# Mutating a minibinder against a Rhipicephalus lipocalin

The target was a lipocalin from Rhipicephalus.

Target sequence: MYSAASVLVFGLFSCLQERSEGETLRRSTSAEVYDLKKFIEKNKKVWTYQSSDEGKWECKLDHLLNMRDNYASINRSYVMNKTVSSFVVKGRLVSSREHLNETYNRMILYYPSDDFYGYEDVLFENDKNTCAVIKVVVNYDYDYNDVSMPPATTTTWGYSKYTTWYEIRIPDAFLEQPVYDCNQRLKELANTTEPRVVSRGTNCRDYYKTTQISSTKEY

Starting binder sequence: MIEIFGMSEEQLKRAYRFLVAMAFRMIHSSSSDNEEDDEEFQMIVQLMNMMQERFDEFDREREERR

Predicted complex (target, then binder):
């Protein structure tokens, strides 16, 4: 029996199928699995510091409202043209493969109708736990919203309705700290994009000082 | 407000998905530069939030029937 099938999740390690030499190689192919649930629960307020997305938004802030049975409600806010807009994002924390031993590395995004439209994966968290690199994959096509299928790739095939980009997220407590290791990792993953800095601490916090974040109180 | 009043839960679900698609295009598109898009985005977000309140009401009604 070839246990290498457990390391084929993402296709990036296809050359590893032919290796039968030892458990050390298996560990190296899946060694860095990070827990998005813990990152969100521990930090509660998380900024997006840098993004490979080309949009004009800035100062994106995620505020965890509650987490029940791996279902998260997050107040997500953007600043667009100097105005804060906020809405609730519903997510379900999952492991993207069965062999992750309940490490919740993916948050599936869903509508109130329970249809899914995307997911967010933590791909890297630095050793100090002060920043994380997130892959975002979404499909907002009104007539198609079945994201329970295998995750979309970063391919540029012309008929794909999935949009993919990468972000560096920083807990509120660490927003002014250097993120060199996350920045390097983001550049490697984005490959051809100079990621925008989208949250500068004092500027972003000023937008939110006079704006009460709309929230549902937790019970 | 009037658009939301009287809608069934299924109608709200469909309308909400459409609004999210519109909001997504406005957030993540680099092609929008006019002031009309800013006002439209704020209106879309307001509608989304009102619909979310209505969904919460439906959930409470189901919980009370238990």
């Amino acid at each position: 029996m070839y246990s290498a099938a457990s390391v084929l999740v993402f296709g990036l390690f296809s050359c590893l199928q032919e290796r039968s030499e030892g458990e050390t190689l298996r560990r190296s192919t899946s060694a860095e699995v990070y827990d998005l649930k813990k990152f969100i629960e521990k930090n509660k307020k998380v900024w997006t510091y840098q993004s490979s997305d080309e949009g004009k938004w800035e100062c994106k802030l995620d505020h965890l409202l509650n987490m029940r049975d791996n279902y998260a409600s997050i107040n997500r806010s953007y600043v667009m043209n100097k105005t804060v807009s906020s809405f609730v994002v519903k997510g379900r924390l999952v492991s993207s493969r069965e062999h992750l031993n309940e490490t919740y590395n993916r948050m599936i995004l869903y509508y109130p109708s329970d249809d899914f439209y995307g997911y967010e994966d933590v791909l890297f968290e630095n050793d100090k736990n002060t920043c994380a690199v997130i892959k975002v994959v979404v499909n907002y096509d009104y007539d198609y919203n079945d994201v329970s299928m295998p995750p979309a790739t970063t391919t540029t095939w012309g008929y794909s309705k999935y949009t993919t980009w990468y972000e560096i997220r920083i807990p509120d407590a660490f927003l002014e700290q250097p993120v060199y290791d996350c920045n390097q990792r983001l550049k490697e993953l984005a490959n051809t994009t100079e990621p925008r800095v989208v949250s500068r601490g004092t500027n972003c916090r000023d937008y939110y000082k006079t704006t009460q974040i709309s929230s549902t109180k937790e019970y | 407000m009037i658009e939301i009043f009287g809608m069934s839960e299924e109608q709200l679900k469909r309308a909400y998905r459409f609004l999210v698609a519109m909001a997504f295009r406005m957030i993540h598109s680099s092609s929008s530069d006019n002031e009309e898009d800013d006002e439209e985005f704020q209106m879309i977000v307001q509608l989304m939030n009102m619909m979310q309140e209505r969904f919460d009401e439906f959930d409470r009604e189901r919980e009370e029937r238990r």

The structures and binding effects described here, however plausible, were computed rather than measured.

## 1. Y16R

When Y16R was introduced, the predicted verdict for binding was severe impairment. Tyr16, on the binder's first helix, had rested against Tyr111 and Pro112 in a target loop. The arginine variant could not be placed reliably, so its contacts were unknown; a flexible, charged chain may have been a poor substitute for a ring. The starting design remained the running best.

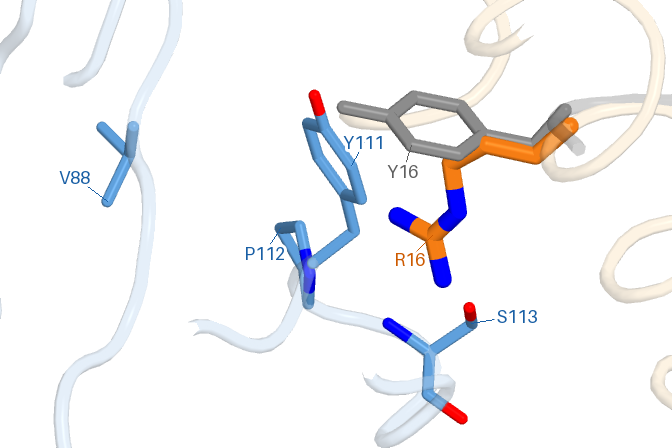
Y16R near target Tyr111, Pro112 and Ser113, with the old side chain in gray, the new one in orange and target residues in blue. The close-ups each come from a single predicted structure, whose polar contacts are dashed; the text follows the consensus of the predictions, so the two can differ.

## 2. R17W

The modelled interface after R17W was plausibly less stable, and the mutation was dropped. Arg17, on the binder's first helix, had touched target Tyr111 and Tyr142 and formed a salt bridge with Asp115. Tryptophan kept those neighbours and reached target Tyr117, Pro151 and Ala152, but lost the bridge. A slender polar side chain probably suited this acidic spot better than a bulky ring.

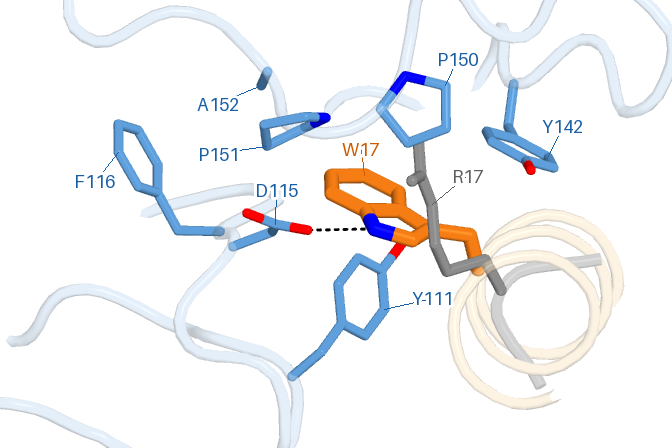
R17W beside target Tyr111, Asp115, Tyr142 and Pro151.

## 3. Y16H

For Y16H, the prediction was improved binding, making this variant the running best. The binder's smaller ring stayed on target Pro112 but left Tyr111. Further along the helix, binder Ala21 met target Tyr111, and binder Ala23 and Phe24 met target Phe87, while some contacts with target Val138, Tyr140 and Thr163 disappeared. The compact ring may have let the helix settle more favorably.

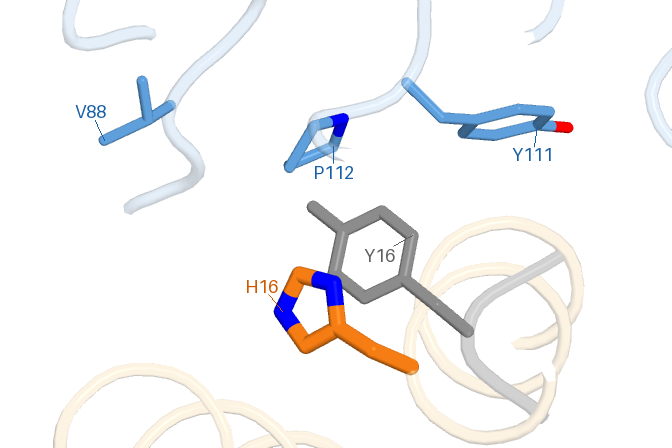
Y16H with target Val88, Tyr111 and Pro112.

## 4. R17W and V20Y

With R17W and V20Y introduced together, the computed verdict was impaired binding, and neither was kept. In the running best, binder Arg17 hydrogen-bonded to the backbone of target Tyr142; tryptophan instead lay along Tyr142, Asp143 and Tyr144. Binder Tyr20 retained valine's contact with target Tyr111, added Pro112 and bonded to the Val88 backbone. Since R17W had already fared poorly alone, the tyrosine's own effect was unclear.

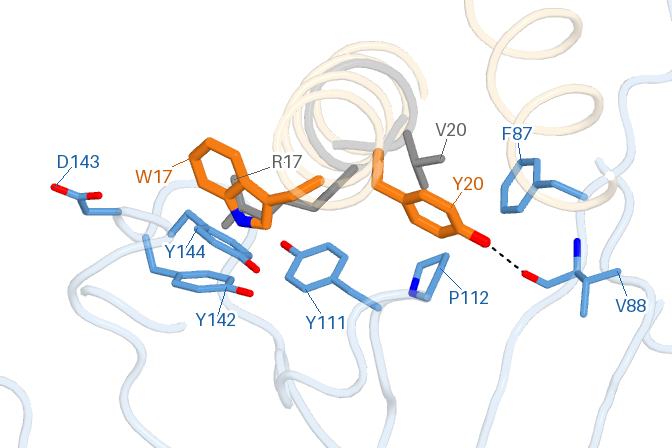
R17W and V20Y among target Val88, Tyr111, Pro112 and Tyr142.

## 5. F41L

After F41L, the predicted interface was less stable, so phenylalanine stayed. Phe41, on the binder's second helix, had spanned Met80, Ser85 and Phe87 on the target's strands, whereas leucine reached only Met80. The broad ring apparently covered this surface better than a smaller, branched side chain could.

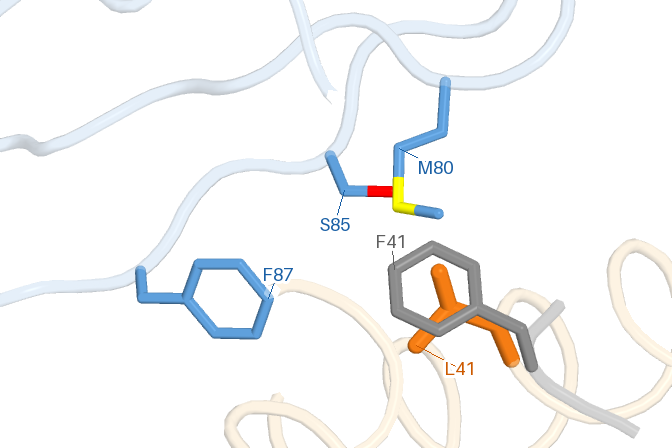
F41L opposite target Met80, Ser85 and Phe87.

## 6. R17E and I27A

The prediction for R17E with I27A was greatly impaired binding, and both were discarded. The binder adopted a different pose, with its Glu17 bonding to the backbone of target Val88, whereas arginine had bonded to that of Tyr142. Binder Ile27 had nestled among target Trp57, Tyr78, Met80 and Phe87, but alanine only grazed that area. Lost hydrophobic packing and an acid introduced near target Asp115 were both possible causes, which this variant could not separate.

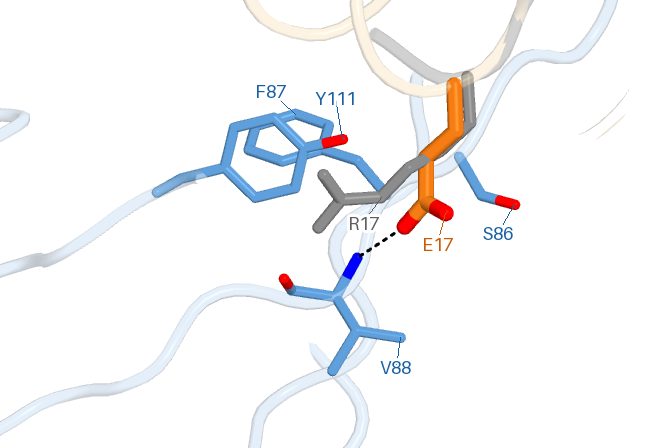
R17E near target Phe87, Val88 and Tyr111, with the old binder laid onto the new pose.

## 7. R17K and D38F

When R17K and D38F were introduced, the predicted verdict for binding was improvement, and both entered the running best. Binder Lys17 stayed against target Tyr111 and exchanged arginine's backbone hydrogen bond for salt bridges with Asp115 and Asp146. On the binder's second helix, Asp38 had engaged only target Asn81; phenylalanine gave up the hydrogen bond there but covered Met80, Asn81 and Thr83. Charge pairing, wider packing or both could have helped.

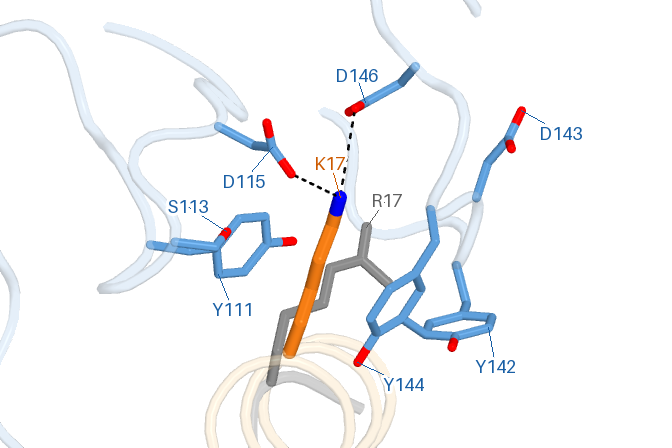
R17K with target Tyr111, Asp115, Tyr142 and Asp146.

## 8. K17Q

The modelled interface after K17Q was about as stable as before, and lysine was retained. Binder Gln17 still touched target Tyr111 and replaced the salt bridges with hydrogen bonds to Ser113 and Asp115. This suggested that a neutral polar side chain could serve as well as a positive one.

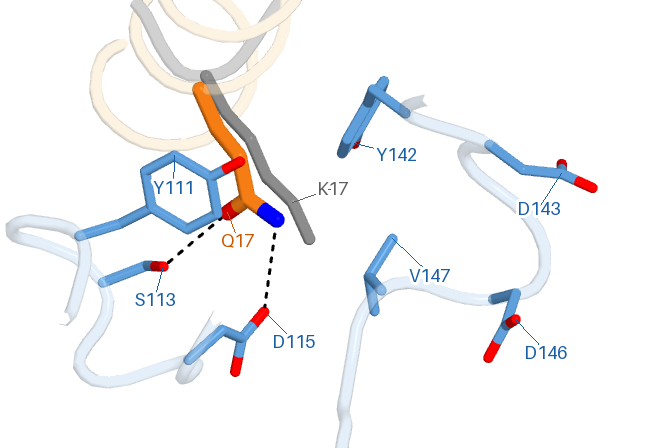
K17Q beside target Tyr111, Ser113 and Asp115.

## 9. R14F

For R14F, the computed result was essentially unaltered binding, and the running best stood. Arg14, on the binder's first helix, had no lasting contact with the target, and phenylalanine merely brushed target Tyr142. The position seemed too peripheral for a hydrophobic ring to add much.

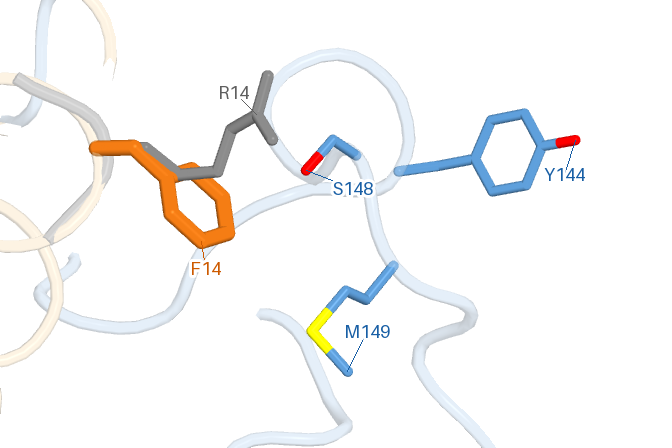
R14F with target Tyr144, Ser148 and Met149.

## 10. V20L

With V20L introduced, binding was predicted to improve, and this variant became the running best. Binder Val20 had touched only target Tyr111, while leucine bridged Tyr111 and Phe87. Its extra carbon probably helped fill the space between those rings. Binder Val45 also gained contact with target Phe87, and binder Arg25 formed a hydrogen bond to the backbone of target Tyr140.

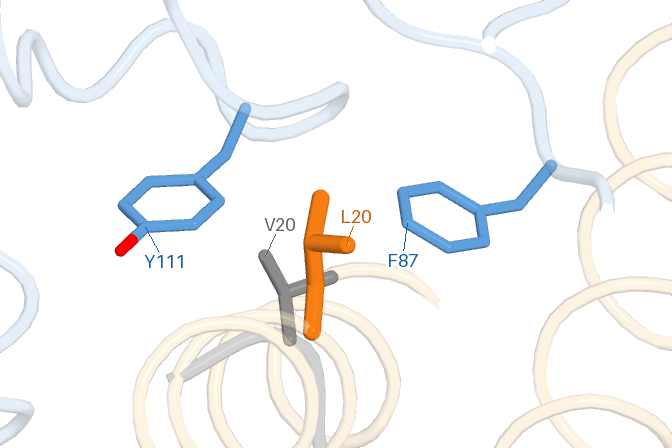
V20L with target Phe87 and Tyr111.

## 11. R25K and S29T

After R25K and S29T, the computed interface was roughly as stable as before, and neither was carried forward. Binder Lys25 leaned on target Tyr140 instead of bonding to its backbone. In the binder's loop, Ser29 had skimmed target Gly55, and threonine found no steady partner. Neither original contact appeared essential.

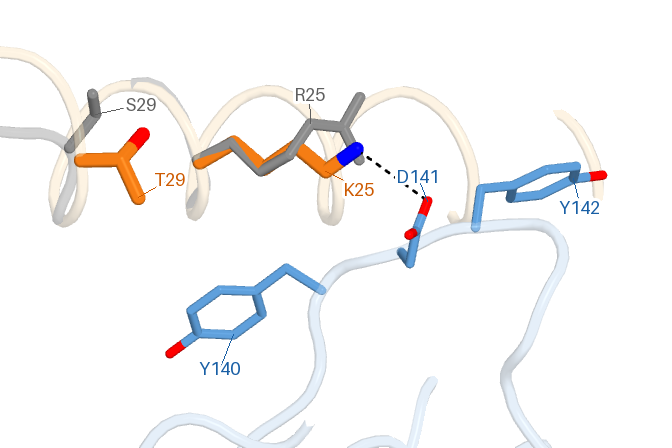
R25K and S29T, shown with target Tyr140, Asp141 and Tyr142.

## 12. L20W and N49Y

The prediction for L20W with N49Y was impaired binding, so both were set aside. Binder Trp20 kept leucine's contacts and extended to target Val88, Val89 and Tyr117. On the binder's second helix, Asn49 had hydrogen-bonded to the backbone of target Ser86, whereas tyrosine made no persistent contact. Crowding by tryptophan or loss of that bond might have outweighed the added packing.

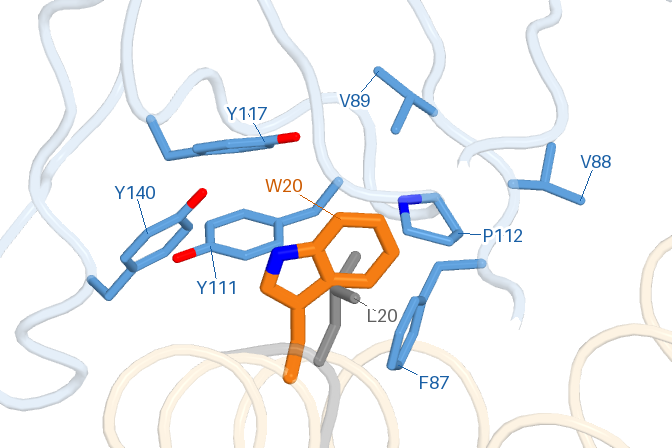
L20W among target Phe87, Val88, Val89, Tyr111 and Tyr117.

## 13. F38S

When F38S was introduced, the predicted verdict for binding was severe impairment, and phenylalanine was kept. Binder Ser38 bonded to the backbone of target Met80 and touched Asn81, but lost the ring's packing on Met80 and Thr83. New polar contacts elsewhere did not compensate. This single mutation pointed to the broad nonpolar surface of binder Phe38 as an important anchor.

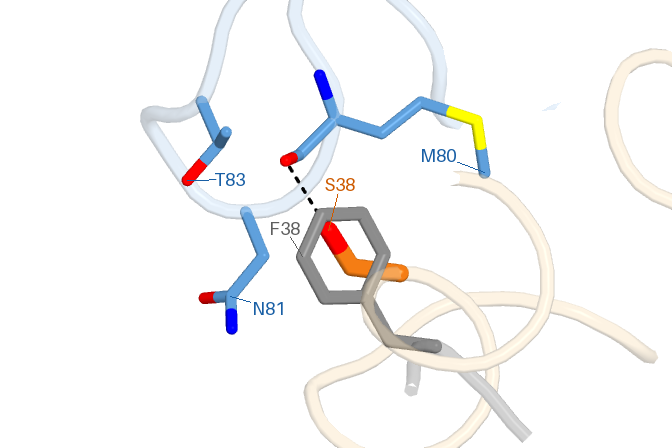
F38S beside target Met80, Asn81 and Thr83.

## 14. R25Y

The modelled interface after R25Y was plausibly as stable as before, leaving the running best unchanged. Binder Tyr25 lost arginine's hydrogen bond to the backbone of target Tyr140 and made no steady contact in its place. That bond therefore seemed to contribute little, perhaps because water could replace it.

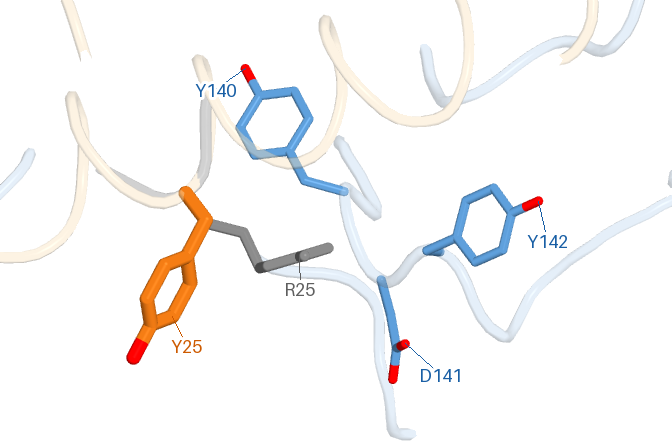
R25Y near target Tyr140, Asp141 and Tyr142.

## 15. L20D

For L20D, the computed result was impaired binding, and leucine stayed. Binder Asp20 still touched target Tyr111 but no longer reached Phe87, and hydrogen bonds to the target backbone at Ser86 and Tyr140 were lost elsewhere. A short, charged side chain was probably costly to bury beside these aromatic rings.

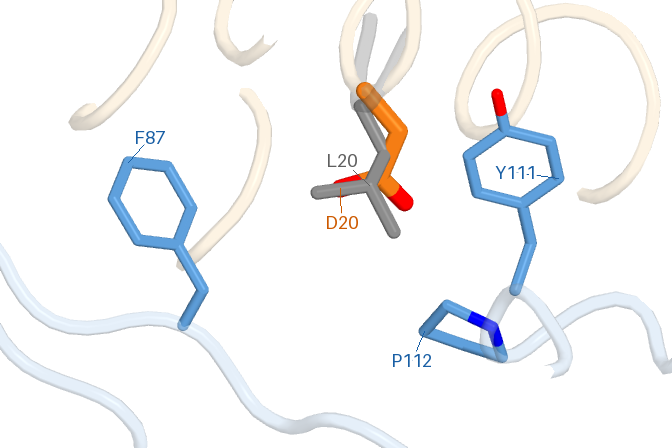
L20D with target Phe87, Tyr111 and Pro112.

## The final design

The overall best was variant 10, carrying Y16H, R17K, V20L and D38F. Its predicted binding was far better than that of the starting design.

Final binder sequence: MIEIFGMSEEQLKRAHKFLLAMAFRMIHSSSSDNEEDFEEFQMIVQLMNMMQERFDEFDREREERR

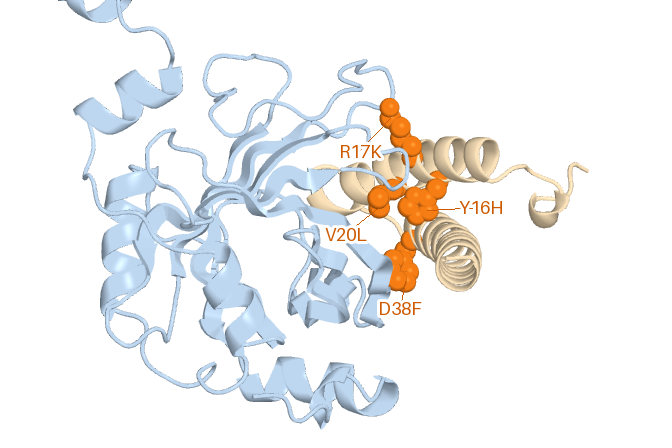
The whole final complex, with the target in pale blue, the binder in pale orange and side chains that differ from the start as orange spheres.

## What this target wants from a binder

The predictions favored hydrophobic coverage of target Met80, Phe87 and Tyr111, with phenylalanines at binder positions 38 and 41 and a medium-sized leucine at 20. They also favored a compact histidine at 16 against target Pro112, and a long polar side chain, lysine or glutamine, at 17 near target Asp115.

Binder Phe24, Ile27 and His28 sat against the target's aromatic residues, and binder Asn49 bonded to its backbone, although none was mutated alone. Binder positions 14, 25 and 29 tolerated the mutations tried without benefit.

In the binder, the predictions argued against arginine at 16, tryptophan at 17, aspartate at 20, and smaller side chains at 38 or 41. Glutamate at 17, large aromatics at 20, alanine at 27 and tyrosine at 49 were also suspect, but appeared only in paired mutations.